# Side-chain chemistry of a minibinder for a Colocasia esculenta transposase-domain protein

A site made largely of loops, with basic and polar side chains scattered among a few nonpolar ones, asks a binder to replace the water around those groups with partners of the right charge, shape and reach. Here the site belonged to a putative gypsy-type transposase domain-containing protein from Colocasia esculenta, and the binder was a helical miniprotein of 71 residues. All structures and binding outcomes below were predicted by computation, and none was measured.

Target sequence: MPPVAVKAAKYRSFEGLRERFRIGEEYEIVLMREDESHLTLRPGCFVLSLDLLEAGLRLPMPEIAKELLRSWKVAPIQLTPNSWRTIFVFCIICKKRKIEATAEIFRNHFSLACSPQSGMGIVYVKHRTNRMRINFLPRLSNNKGWTGRLFSVGRRKGANIPEWDFPVRVVEPLRRADIPPFLIREAAAASQSLNTVGVNHAEGYLTEYKLTMKK

Starting binder: SKLEEIIEYSESQDDQYFWEFGDLVKEYIEDLANSDDLEDVKSLFKENAEIFKELEGLEDLAKEFIEIIDQ

In the starting model, the binder's helix 2 made most of the contacts, facing the target's T80, the loop around P116, the strand carrying Y124 and K126, and the long loop beyond it. Helix 1, helix 3 and the binder's loops supplied the rest. Each round was compared with the baseline, the best design up to that point. All changes were in the binder, and every residue numbered above 71 belongs to the target.

## The start of helix 2

Predicted binding after D15P+Y17F deteriorated. The binder's D15 had formed a salt bridge with the target's R139, and Y17 had hydrogen-bonded to the backbone of F136. P15 found no lasting partner, while F17, lacking the hydroxyl, lay against the target's H127, I134 and N135. The binder shifted, and its E56 lost a backbone hydrogen bond to R139. Losing polar links to this loop probably mattered, though the two changes could not be separated.

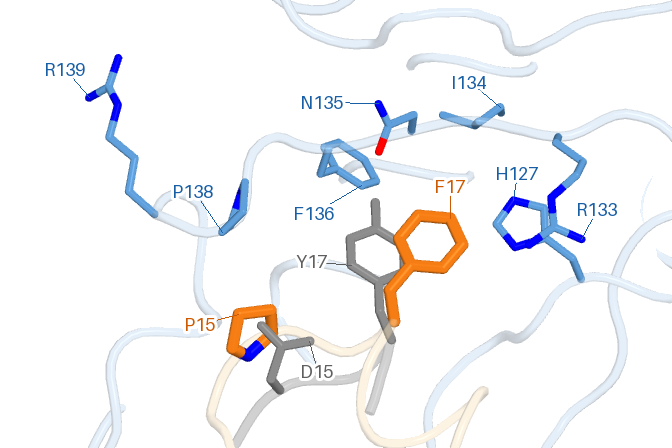
D15P+Y17F near the target's H127, N135, F136 and R139, with old side chains in gray, new ones in orange and target residues in blue. Each close-up shows one of several predicted models, with close polar atoms joined by dashes; the text counts only contacts that most of the models share.

Here is what Q16E did: it raised the predicted affinity, and the variant became the baseline. The glutamine had hydrogen-bonded to the target's T80 and N142 and rested against Y124. The glutamate kept the bond to T80, sat against both T80 and N142, and made a backbone hydrogen bond with N142. The binder's Y17 switched its hydrogen bond to the backbone of L140, and its E27 and N48 gained bonds to T129. A negative charge may have suited this generally basic site, although E16 formed no salt bridge.

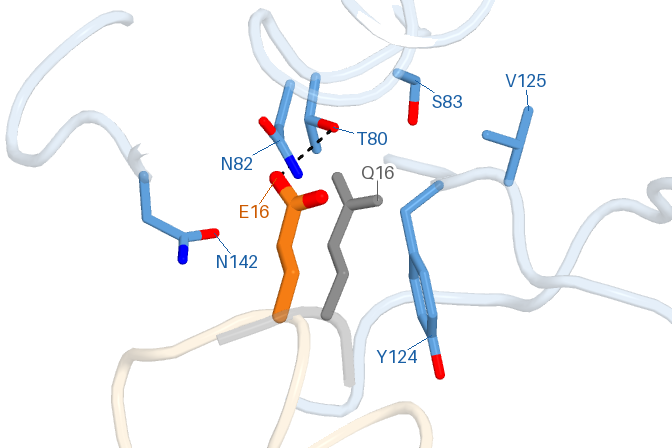
Q16E with the target's T80, Y124 and N142.

## Helices 2 and 3 along the target's loops

E27L greatly weakened predicted binding. The binder's E27 had paired with the target's K126 and hydrogen-bonded to T129, neither of which a leucine side chain can do. The variant could not be placed reliably on the target, suggesting that this glutamate helped to anchor helix 2.

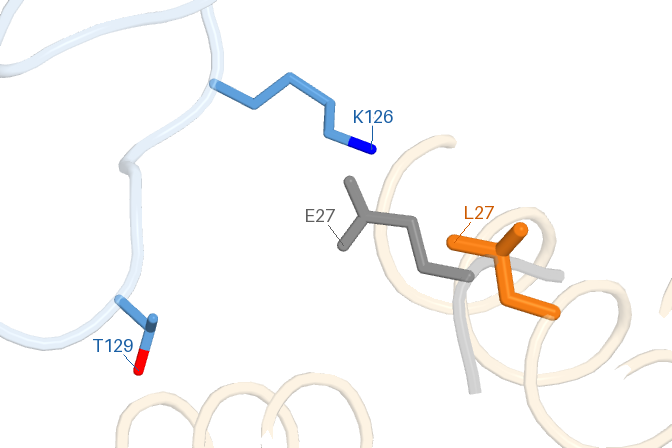
E27L with the target's K126 and T129.

The E54D variant was expected to leave the binder about as able to bind the target, and it was not kept. Neither acid made a persistent target contact from this position in helix 3, which probably explains why shortening the side chain mattered little.

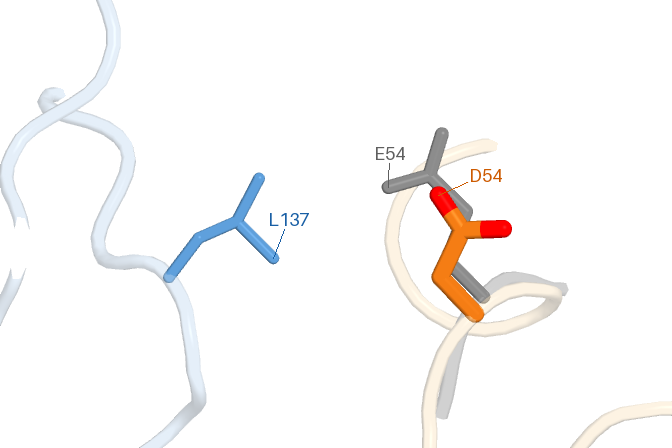
E54D with the target's L137.

Following E16T+N48Q, computed binding was sharply reduced. T16 lay against the target's T80 and Y124 and hydrogen-bonded to N142, but the charge and the bond to T80 were gone. In helix 3, the longer Q48 exchanged contacts with the target's T129 for hydrogen bonds to R133 and the backbone of N130. New contacts from the binder's D23 and F45 did not compensate. Either change could have caused the decline.

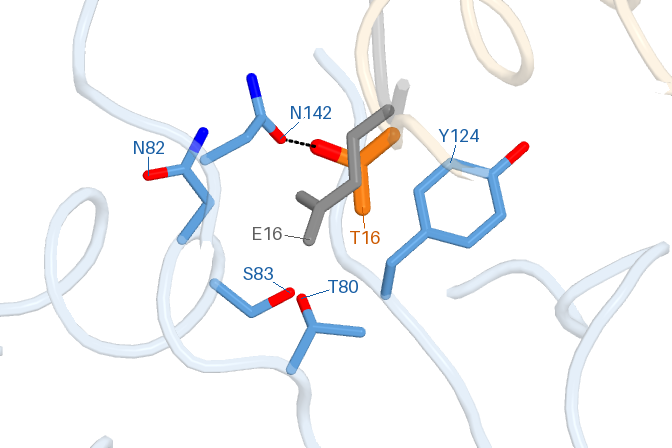
E16T with the target's T80, Y124 and N142.

Modelled binding after E16T+L55Q deteriorated severely. This time T16 touched only the target's Y124. In the loop after helix 3, L55 had rested on the target's R139, whereas Q55 only grazed it and N135. The binder moved, gaining contacts with S141 and R139 but losing hydrogen bonds to L140 and T129. Two poor results cast suspicion on threonine at position 16, though neither isolated it.

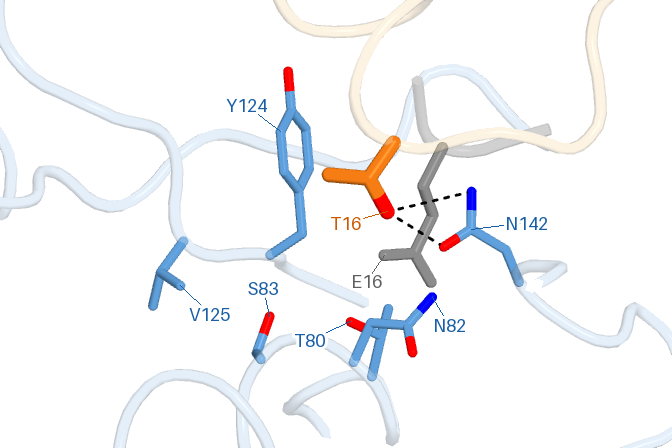
E16T among the target's T80, N82, Y124 and N142.

As for E16D+E54Q, it kept the predicted affinity roughly unchanged, and the baseline stood. D16 hydrogen-bonded to the target's T80 and N142 and lay against T80 and Y124, while Q54 picked up a contact with L137. This was consistent with either acid serving at position 16, although Q54 could have masked a cost of the shorter one.

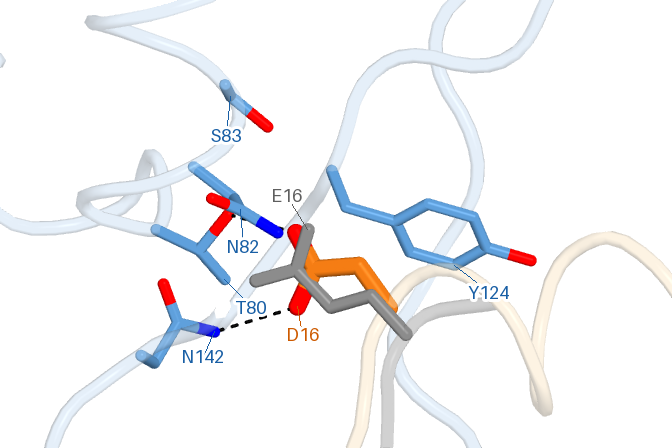
E16D with the target's T80, Y124 and N142.

F52G+E54L weakened computed binding substantially. The binder's F52 had only brushed the target's R133, and neither G52 nor L54 held a target contact. Even so, the binder repositioned and lost the salt bridge from its E27 to K126, amid a reshuffling of hydrogen bonds. Glycine removes bulk and is a poor helix former, so disturbance of helix 3 was a plausible cause, though a contribution from L54 could not be excluded.

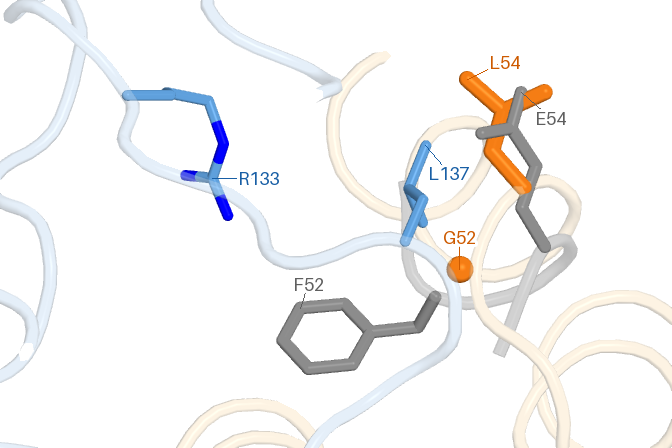
F52G+E54L with the target's R133 and L137.

## The middle of the interface

The E20Y variant was predicted to leave the binder far less able to bind the target. From helix 2, E20 had formed a salt bridge with the target's R133, leaned on K126 and made backbone-mediated hydrogen bonds with Y124 and H127. With tyrosine, no dependable binding arrangement emerged. The rigid, bulky ring may have fitted poorly here, but there were no trustworthy contacts to confirm that.

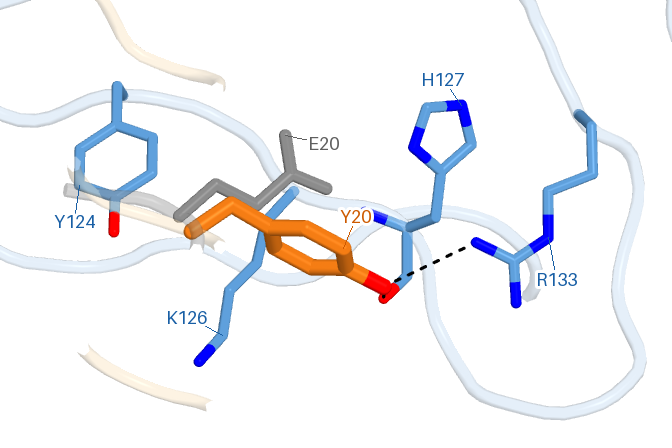
E20Y with the target's Y124, K126, H127 and R133.

Following E20M+I51Y, predicted binding was enhanced, and both changes joined Q16E in the baseline. M20 gave up the glutamate's polar contacts and settled against the target's Y124. In helix 3, I51 had touched R133, whereas Y51 lay on the target's N135 and L137. The binder's D23 gained a hydrogen bond to Y124, and its L44 and F45 met T129, although E27 and N48 lost their hydrogen bonds there.

The salt bridge at position 20 was therefore dispensable, at least alongside Y51. A flexible methionine may have fitted where a tyrosine could not, with broader packing repaying the lost polar bonds. The credit belonged to the pair, since neither change was tried alone.

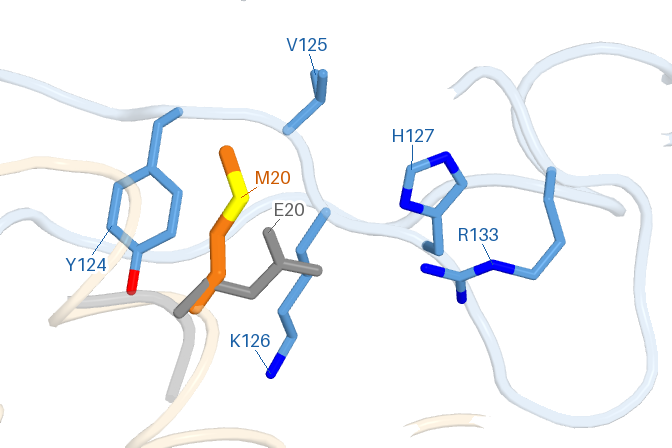
E20M with the target's Y124, K126, H127 and R133.

## The turn from helix 1 into helix 2

Computed binding after Q13V deteriorated sharply. The binder's loop residue Q13 had made only glancing contact with the target's Q117, while V13 and its neighbour S12 both formed backbone hydrogen bonds with it. Other hydrogen bonds returned elsewhere, and the binder's Y51 lost its contact with L137. These contacts did not readily explain so large a decline.

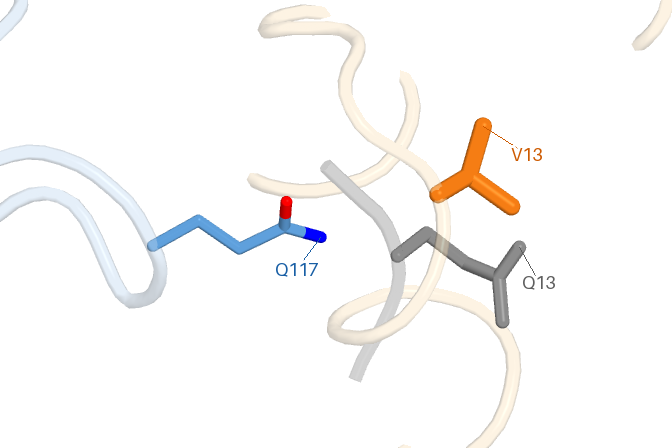
Q13V with the target's Q117.

What E11L did was lower the predicted affinity. In helix 1, E11 had rested on the target's P116 and made a backbone hydrogen bond with Q117. Leucine kept the first contact and lost the second, so the more hydrophobic side chain apparently offered too little in exchange.

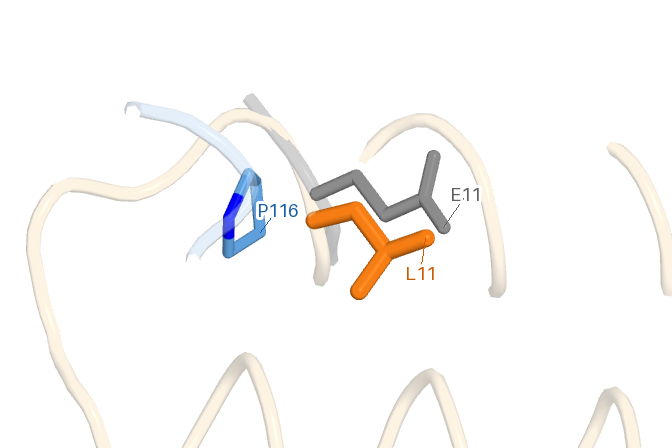
E11L with the target's P116.

Y17F, now on its own, weakened modelled binding. Both rings lay against the target's R139, but phenylalanine lost the hydrogen bond to the backbone of L140. Because the residues differ only by a hydroxyl, this was fairly direct evidence that the tyrosine's bond to the loop was useful.

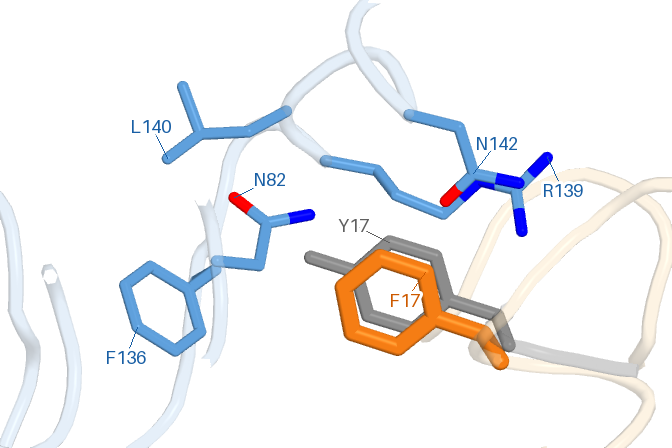
Y17F with the target's F136, R139 and L140.

The D14S variant was expected to leave the binder much less able to bind. From the loop before helix 2, D14 had made a backbone hydrogen bond with the target's K144, whereas S14 scarcely reached K144 or Q117. The binder's Y17 moved its bond from L140 back to F136, and its L44 and F45 lost contacts with N130 and T129, respectively. The aspartate may have shaped the turn or supplied favorable charge near the lysine.

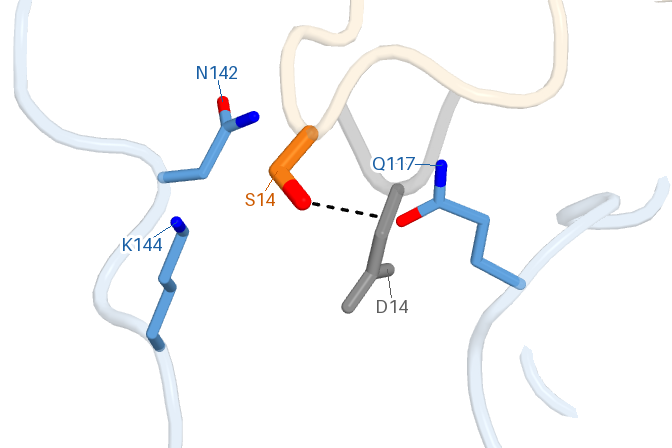
D14S with the target's Q117, N142 and K144.

## Around the target's R139 and K126

Following D31E+L55F, predicted binding was greatly reduced. Position 31 in helix 2 had no stable target partner with either acid, and F55 rested on the target's R139 just as leucine had. The contacts did not explain the result. The larger ring may have fitted less well, but it was not tested separately.

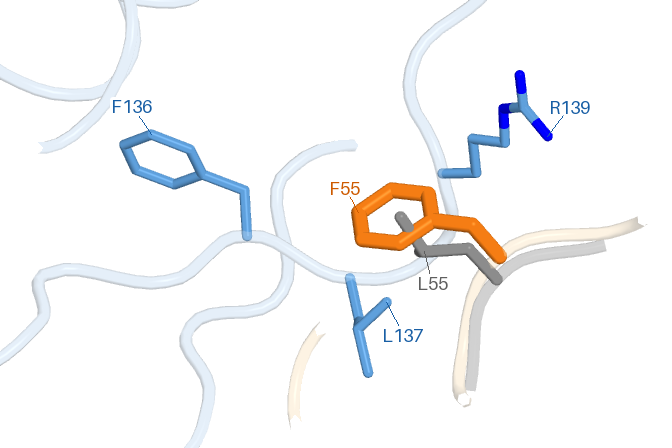
L55F with the target's F136, L137 and R139.

Modelled binding after D23V deteriorated drastically. In helix 2, D23 had hydrogen-bonded to the target's Y124 and formed a close salt bridge with K126. The valine variant had no reliable placement on the target. Valine can make neither interaction, and its branched side chain is not favored in helices, so both effects may have contributed.

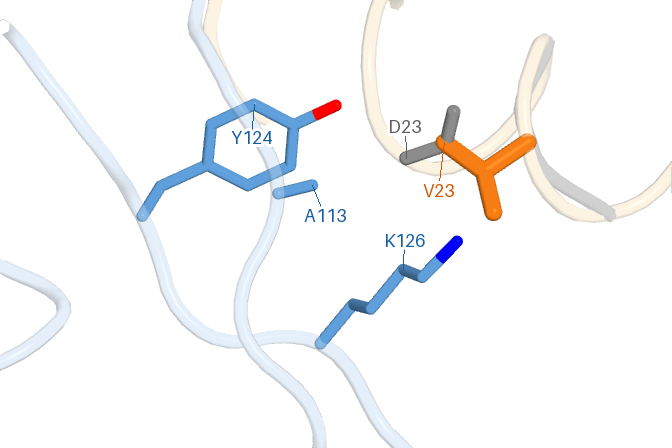
D23V, laid onto the baseline's pose, with the target's A113, Y124 and K126.

## The whole interface

The best design carried Q16E+E20M+I51Y. Its predicted binding was far better than that of the starting binder, and its interface was modelled with confidence.

Final binder: SKLEEIIEYSESQDDEYFWMFGDLVKEYIEDLANSDDLEDVKSLFKENAEYFKELEGLEDLAKEFIEIIDQ

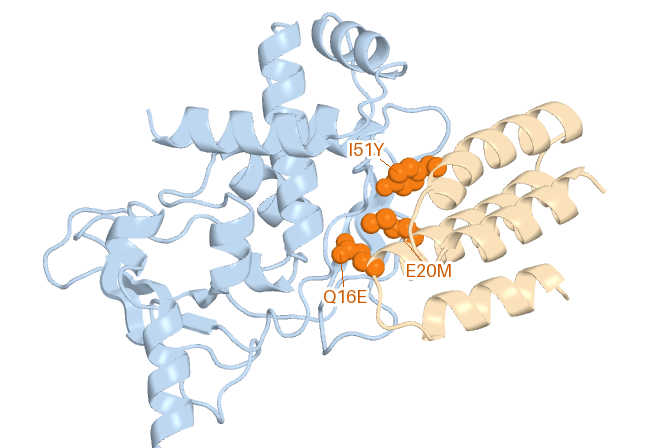
The final complex, with the target in pale blue, the binder in pale orange and the side chains of Q16E+E20M+I51Y as orange spheres.

The predictions favored a binder whose helix 2 carried the interface with well-placed acids: D23 and E27 against the target's K126, and an acid at position 16 bonded to T80. They also favored tyrosine at binder position 17, with its ring on the target's R139 and its hydroxyl reaching the loop backbone. Methionine at 20 against the target's Y124 was preferred in combination with tyrosine at 51 against N135 and L137. The binder's W19 covered the target's S115 to Q117 and Y124, although it was never varied.

At the edges, the predictions favored keeping the binder's E11, Q13 and D14. The case for its D15, N48, F52 and L55 was less certain, because each was changed only as part of a pair. The substitutions to avoid were aliphatic residues in place of the acids facing K126, tyrosine at 20, loss of the hydroxyl at 17 and, more tentatively, threonine at 16, proline at 15 and glycine within helix 3.